Scientist: The target is an ASCH domain-containing protein from Negativicutes, possibly just one domain of it: MMSLNFQAPKHEKLLMARKKNCTVRLGDVRKQYPESSIVWITTGKKYDVKKRLYTAFIDKVRVKKFSELTSADLGHQNPEIDTIEGLRLDFEEIYKRRITLDDIVTVIYFSEVL

The starting binder is a nanobody: DVQLVESGGGLVNPGGSLRLSCAASGRTFSIFLYGWFRQAPGKEREFVVAIIDSGRTFDAVSLEGRFTISRDNAKNTVYLQINSLRPEDTAVYYCASVNEVEPMNLKDTGDYDYWGQGTLVTVSS

Co-folded model of the target and the binder:
Amino acid sequence: MMSLNFQAPKHEKLLMARKKNCTVRLGDVRKQYPESSIVWITTGKKYDVKKRLYTAFIDKVRVKKFSELTSADLGHQNPEIDTIEGLRLDFEEIYKRRITLDDIVTVIYFSEVL
Amino acid sequence: DVQLVESGGGLVNPGGSLRLSCAASGRTFSIFLYGWFRQAPGKEREFVVAIIDSGRTFDAVSLEGRFTISRDNAKNTVYLQINSLRPEDTAVYYCASVNEVEPMNLKDTGDYDYWGQGTLVTVSS
Repeated sequence: MMSLNFQAPKHEKLLMARKKNCTVRLGDVRKQYPESSIVWITTGKKYDVKKRLYTAFIDKVRVKKFSELTSADLGHQNPEIDTIEGLRLDFEEIYKRRITLDDIVTVIYFSEVL
Repeated sequence: DVQLVESGGGLVNPGGSLRLSCAASGRTFSIFLYGWFRQAPGKEREFVVAIIDSGRTFDAVSLEGRFTISRDNAKNTVYLQINSLRPEDTAVYYCASVNEVEPMNLKDTGDYDYWGQGTLVTVSS
């Protein structure tokens, strides 16, 4: 079963308000989230039962360097983080490693089905 | 069960246009999504376009917008308009459907519930 899961509680509020329609993931994860797929949008920590919020289309999937993230990417992923540096610091906390501007990320845009 | 029947295929000249039809029968009220696929000789069946019950459409980026899907719910029919036909558009075109909103890959033939028999489009020379 295909799902796009979000672990941080702050993401659930943005998702329910439909203010978050983009996510940035470390690495090249295109195979996990193919364009033109329908997935569950879920929230929950790694070992917890996941909460299904809504179904969404995967509208666009792009692999790029962290430095190539656009202001649209940042705003649609989290309107409260509008700088590459802000997101880079978030990634270092999430992934527990150094994150550089040359790291490869996957930008995933999605929209609610109905 | 749902039955899908394609029609409208034939021989066309390059640069021309063609409209294919897919007539649905049976439990059509449960159809969430219709898709069009095509299969050229020696190739795998590939995704062309899809439409869901709200009217939202999805098309294969590689086809550059030359393929337009539309739907007439009163007639339980979907259409595929093919414009600016090229020899590489020669293929058997298939209609397919999905009954319920479930996680799926729109491009994966294995995720579709029902299929038509196909209609052949041949673009000359």

How does it sit, numbering each chain sequentially rather than by antibody convention?

Colleague: All the structures and binding effects here are computed, not measured. The binder's CDR3 runs along a target strand, with backbone hydrogen bonds from M104 to target I38 and from L106 to target S36. In CDR2, I52 and F58 rest against target F57, while R56 forms a salt bridge with target D59. F32 of CDR1 meets target I38 and V113.

Scientist: Take P103→G with M104→F. The proline lies against target M1 and W40, the methionine against target I38.

Colleague: That mutant is predicted to impair binding. It has no reliable pose, so I can't describe new contacts or blame either mutation.

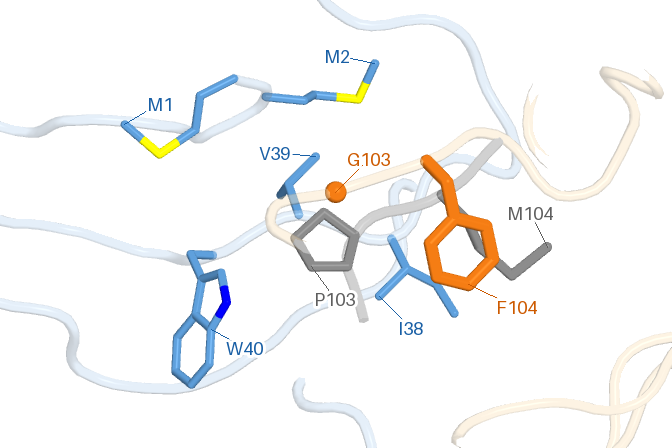
P103→G and M104→F near target M1, I38 and W40, with old side chains gray, new ones orange and target residues blue. Only one of the repeated predictions is pictured each time, with dashes for its possible hydrogen bonds; a bond that most other predictions lack is treated as absent in the text.

Scientist: What about S54→M with N105→Y? S54 grazes target L114, and N105 skims target P34 through S37.

Colleague: A predicted loss, with no clear placement on the target. Both side chains grow, so crowding is one possible cause.

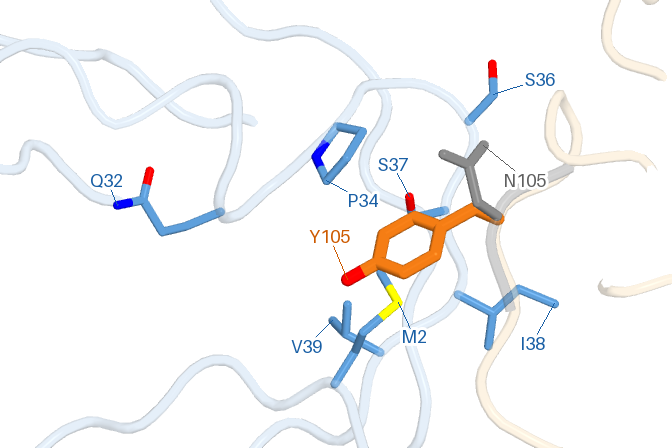
N105→Y, overlaid on the baseline's pose, near target P34, S36 and S37.

Scientist: And L106→I alone? Besides its backbone bond, the leucine nestles among target S36, I38 and F57.

Colleague: It is predicted to diminish binding, and the pose becomes uncertain. Isoleucine branches closer to the backbone, which may be awkward in the loop as it stands.

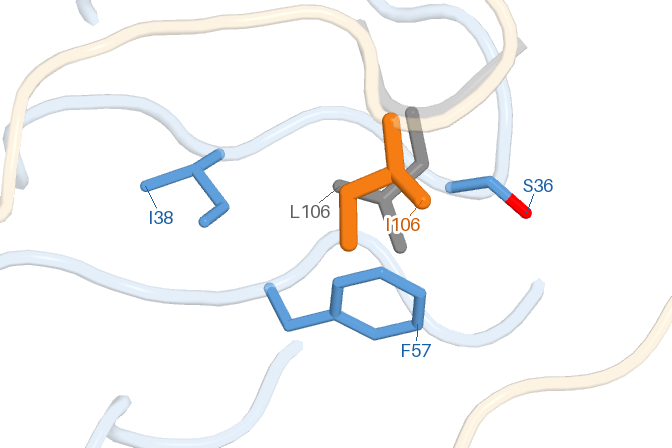
L106→I beside target S36, I38 and F57.

Scientist: Next is E102→G with P103→G. E102 only brushes target I38, while P103 has its contacts with target M1 and W40.

Colleague: The pair is predicted to improve binding and becomes the baseline. G102 lightly touches target I38 and W40, and G103 makes a new backbone hydrogen bond to I38. Binder N105 gains hydrogen bonds to target S37 and the E35 backbone, although binder F32 loses its packing and R56 its salt bridge. Glycine's flexibility may let the loop pair more fully with the strand, but neither mutation can take sole credit.

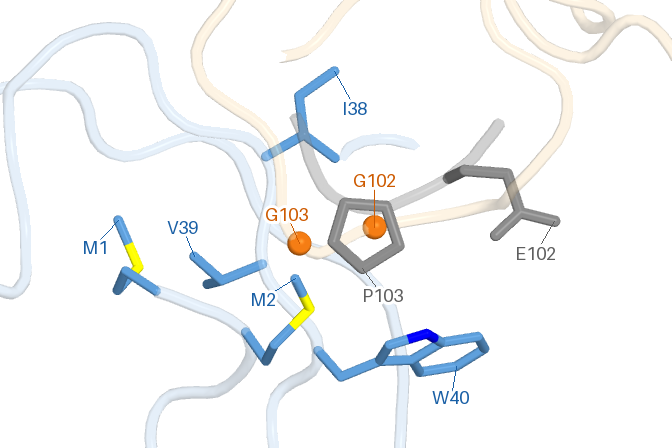
E102→G and P103→G near target M1, I38 and W40.

Scientist: From there, G102→Y with N105→Y? That changes the lightly touching glycine and the asparagine bonded to target E35 and S37.

Colleague: The predicted loss is large, and no dependable pose emerges. Tyrosine probably can't reproduce asparagine's short-range hydrogen bonds, and position 102 may need its flexibility.

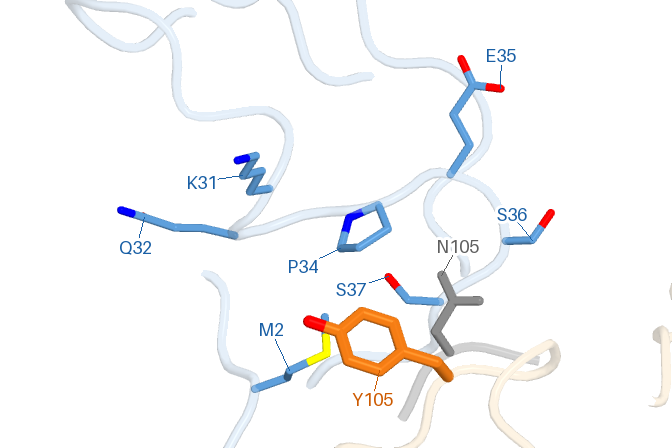
N105→Y near target P34, E35 and S37.

Scientist: How about R56→W with M104→I? R56 now hydrogen-bonds to the backbone of target E112, and M104 pairs its backbone with target I38.

Colleague: Together they are predicted to impair binding severely. The pose is unresolved, but tryptophan lacks arginine's flexible polar reach, and isoleucine's branching could disturb the loop.

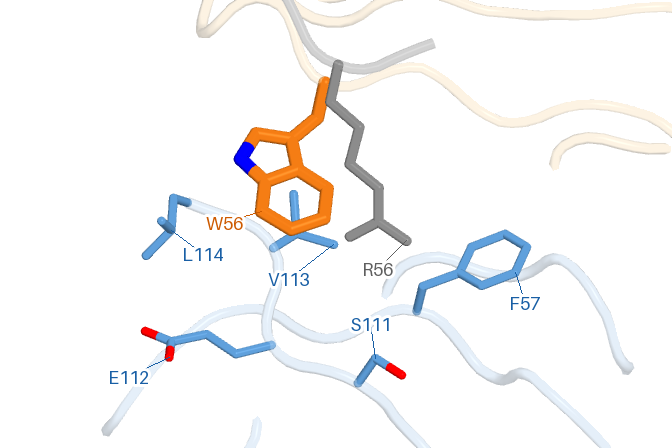
R56→W near target F57, S111 and E112.

Scientist: Consider F32→Y with N105→T. F32 now just grazes target I38, while N105 holds target E35 and S37.

Colleague: That gives a large predicted loss, without a trustworthy pose. Threonine is polar but may be too short to make both of asparagine's bonds. The new hydroxyl at 32 could also contribute.

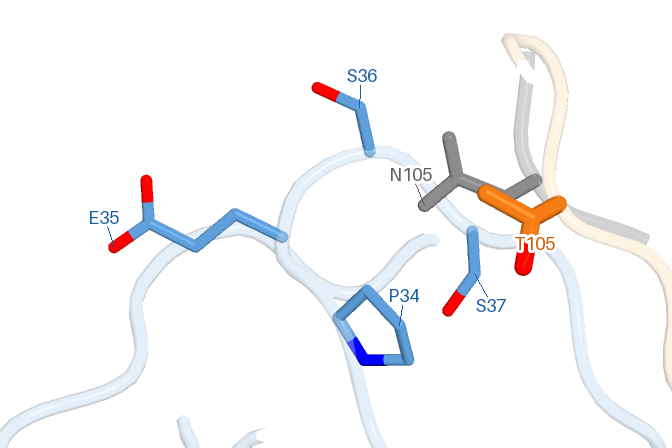
N105→T beside target E35, S36 and S37.

Scientist: What of F58→I with L106→V? Both old residues lean on target F57, and L106 also on target S36 and I38.

Colleague: They are predicted to diminish binding sharply. I have no firm contacts to go on, but both side chains shrink, perhaps leaving that hydrophobic patch poorly covered.

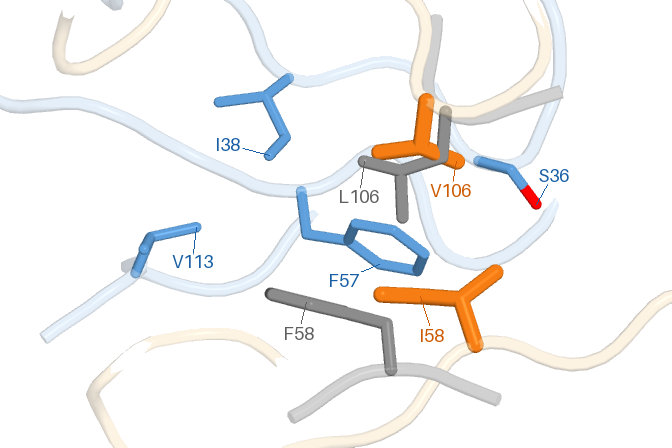
F58→I and L106→V around target I38 and F57.

Scientist: And I52→T with R56→I? In this baseline I52 skims target V113 and L114, and R56 bonds to the backbone of target E112.

Colleague: A heavy predicted loss, with the binder's placement unclear. Isoleucine's side chain can't donate arginine's hydrogen bond, which may matter, though the change at 52 could too.

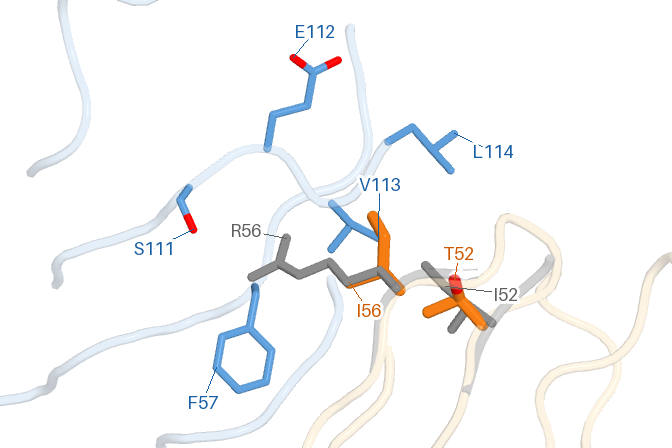
I52→T and R56→I, overlaid on the baseline's pose, near target E112, V113 and L114.

Scientist: Now F58→W with L106→I. F58 contacts target F57, and L106 sits among target S36, I38 and F57.

Colleague: This mutant is predicted to boost binding, so both mutations carry forward. W58 and I106 keep the same partners, and the larger ring may cover target F57 better. Since L106→I alone is a predicted loss in the starting design, its effect may depend on the tryptophan or the glycines, or W58 may simply outweigh it.

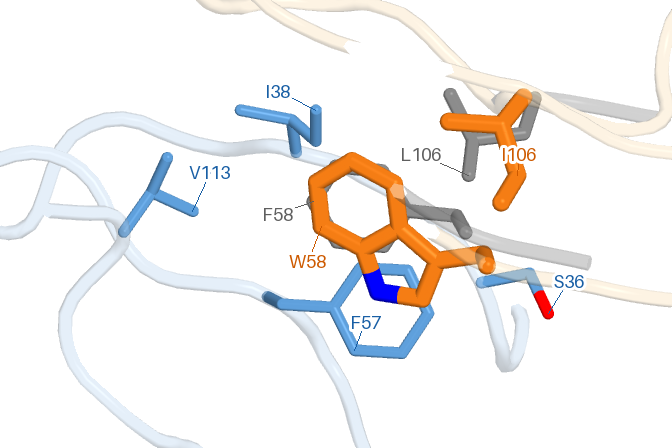
F58→W and L106→I around target S36, I38 and F57.

Scientist: What happens with G103→S and D111→E? G103 has its backbone bond to target I38, and binder D111 has no lasting target contact.

Colleague: A large loss is predicted, and the pose is unsettled. I suspect position 103, where the loop may need a shape that glycine adopts most easily, but the two mutations aren't separated.

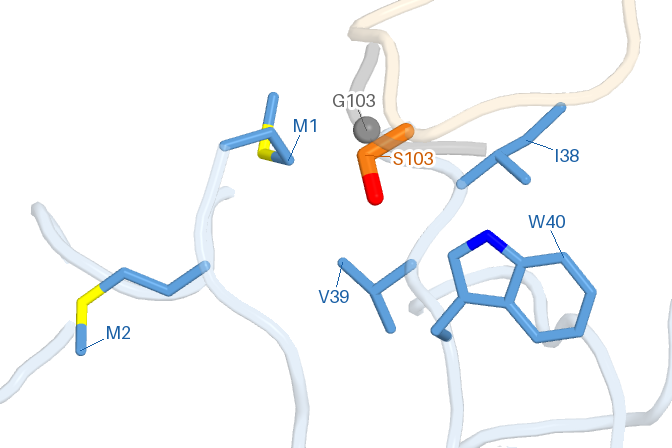
G103→S near target I38, V39 and W40.

Scientist: Then I52→F with M104→F? I52 brushes target V113 and L114, and M104 pairs with the backbone of target I38.

Colleague: That is predicted to impair binding greatly. With no reliable pose, either new ring could be responsible.

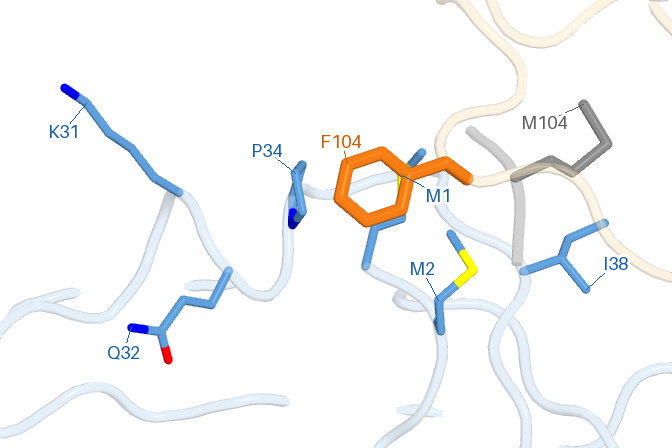
M104→F, overlaid on the baseline's pose, near target M2, P34 and I38.

Scientist: And M104→F by itself, at that same backbone contact with target I38?

Colleague: A predicted gain, and it joins the baseline. F104 keeps the backbone bond and also presses against target I38, while binder V101 picks up contact with target W40. The ring plausibly adds hydrophobic cover over the strand. Because the previous mutant comes from the same baseline, its loss points to I52→F, at least in that combination.

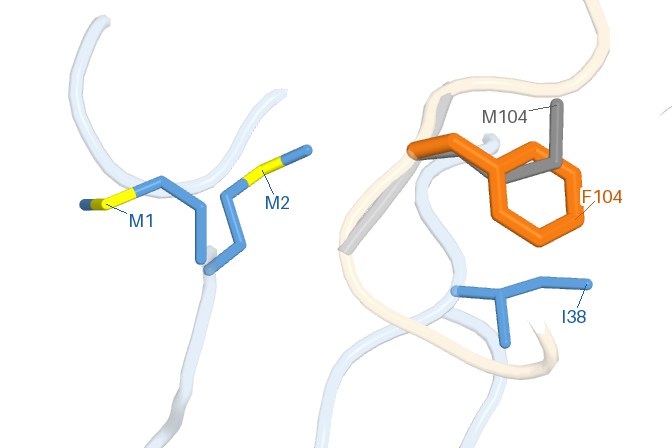
M104→F beside target M1, M2 and I38.

Scientist: What does G103→Y do, where the glycine's backbone bonds to target I38?

Colleague: It is predicted to diminish binding steeply, leaving no convincing pose. This mutation stands alone, so I infer that the loop has little room there for a bulky side chain, or needs glycine's backbone freedom.

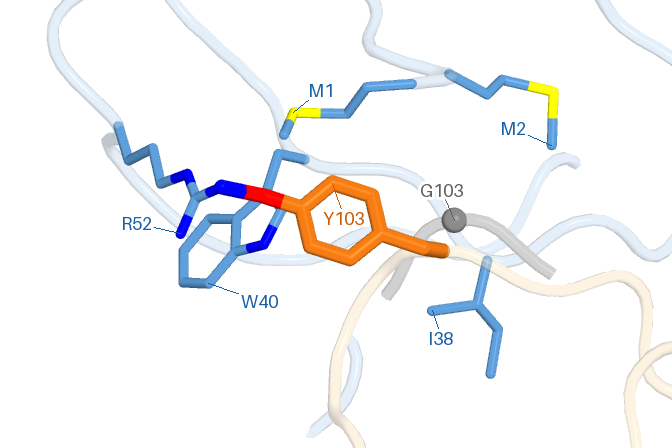
G103→Y near target M1, I38 and W40.

Scientist: How about S54→N with E100→K? S54 now hydrogen-bonds to the backbone of target L114, and E100 makes no persistent contact.

Colleague: They are predicted to improve binding, and both are kept. N54 only grazes target V113 and L114, losing that bond, and K100 has no stable partner either. The contacts don't explain this gain.

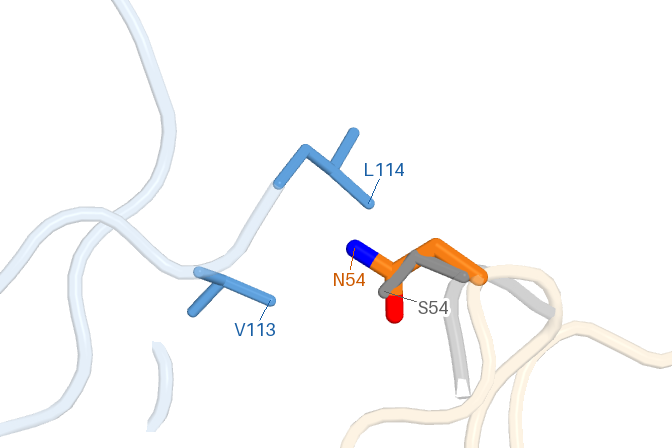
S54→N beside target V113 and L114.

Scientist: And K107→V? The lysine rests against target S36.

Colleague: That is a predicted loss. V107 still meets target S36, and binder W58 even gains contact with target I38, so the contacts offer no explanation. Perhaps lysine's charge or length suits this spot better.

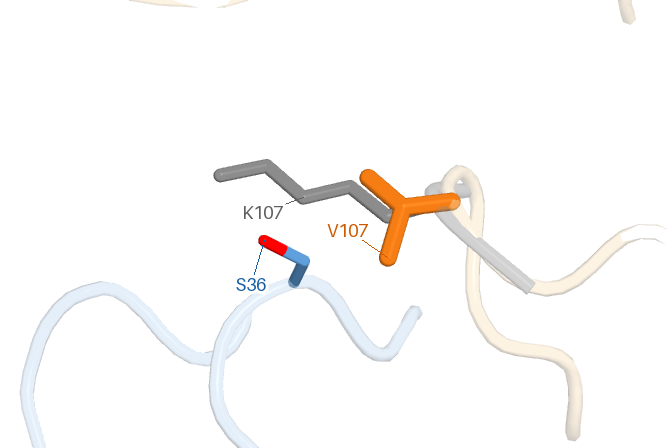
K107→V beside target S36.

Scientist: What about W58→F with G103→P, restoring two starting residues? W58 lies on target F57, and G103 bonds to the backbone of target I38.

Colleague: The pair is predicted to impair binding substantially. F58 still meets target F57, P103 contacts target M1, M2 and W40, and binder R56 regains its salt bridge with target D59. But the backbone bond at 103 disappears, as does binder V101's contact with target W40. Proline has no amide hydrogen and restricts the backbone, so it probably disrupts the strand pairing, though the smaller ring at 58 may share the blame.

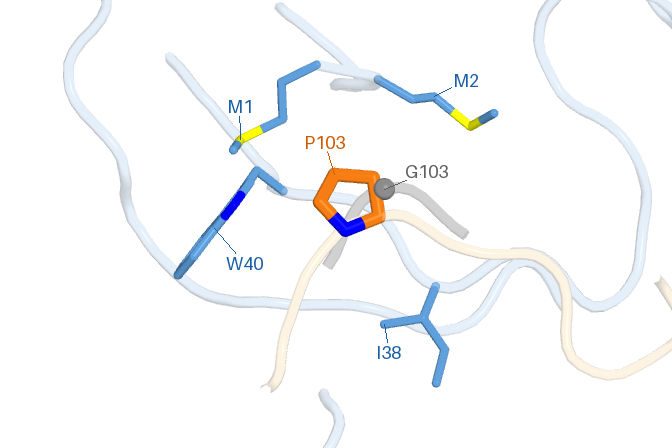
G103→P near target M1, M2, I38 and W40.

Scientist: Which design comes out best overall?

Colleague: The one carrying S54→N, F58→W, E100→K, E102→G, P103→G, M104→F and L106→I. It shows a large predicted gain over the start, with a confidently modelled interface: DVQLVESGGGLVNPGGSLRLSCAASGRTFSIFLYGWFRQAPGKEREFVVAIIDNGRTWDAVSLEGRFTISRDNAKNTVYLQINSLRPEDTAVYYCASVNKVGGFNIKDTGDYDYWGQGTLVTVSS

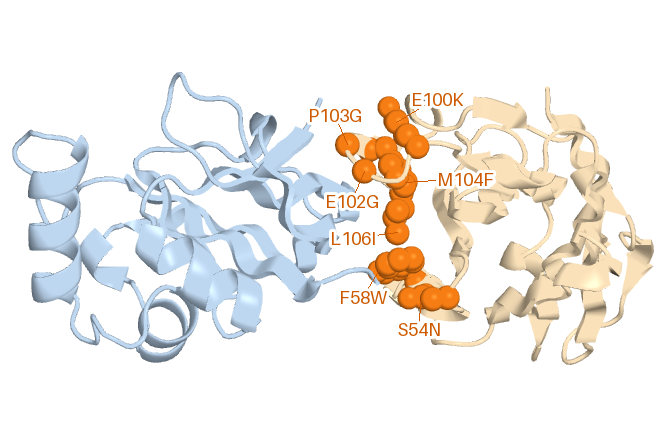
The whole final complex, with the target pale blue, the binder pale orange and side chains that differ from the start as orange spheres.

Scientist: So what does this target want from a binder?

Colleague: The predictions favor a CDR3 whose backbone pairs with the target strand, binder positions 103 and 104 bonding to I38 and position 106 to S36. They favor glycines at 102 and 103, and asparagine at 105 to reach target E35 and S37. Around that pairing they favor hydrophobic cover: V101 on target W40, F104 on target I38, I106 on target I38 and F57, and W58 on target F57. The binder's long, charged residues are worth keeping too, R56 for its hydrogen bonds to target S111 and E112, and K107 beside target S36.

They argue most directly against tyrosine at 103, valine at 107 and phenylalanine at 52. From paired mutations only, they also discourage serine or proline at 103, replacing N105 or R56, and shrinking 58 and 106 together.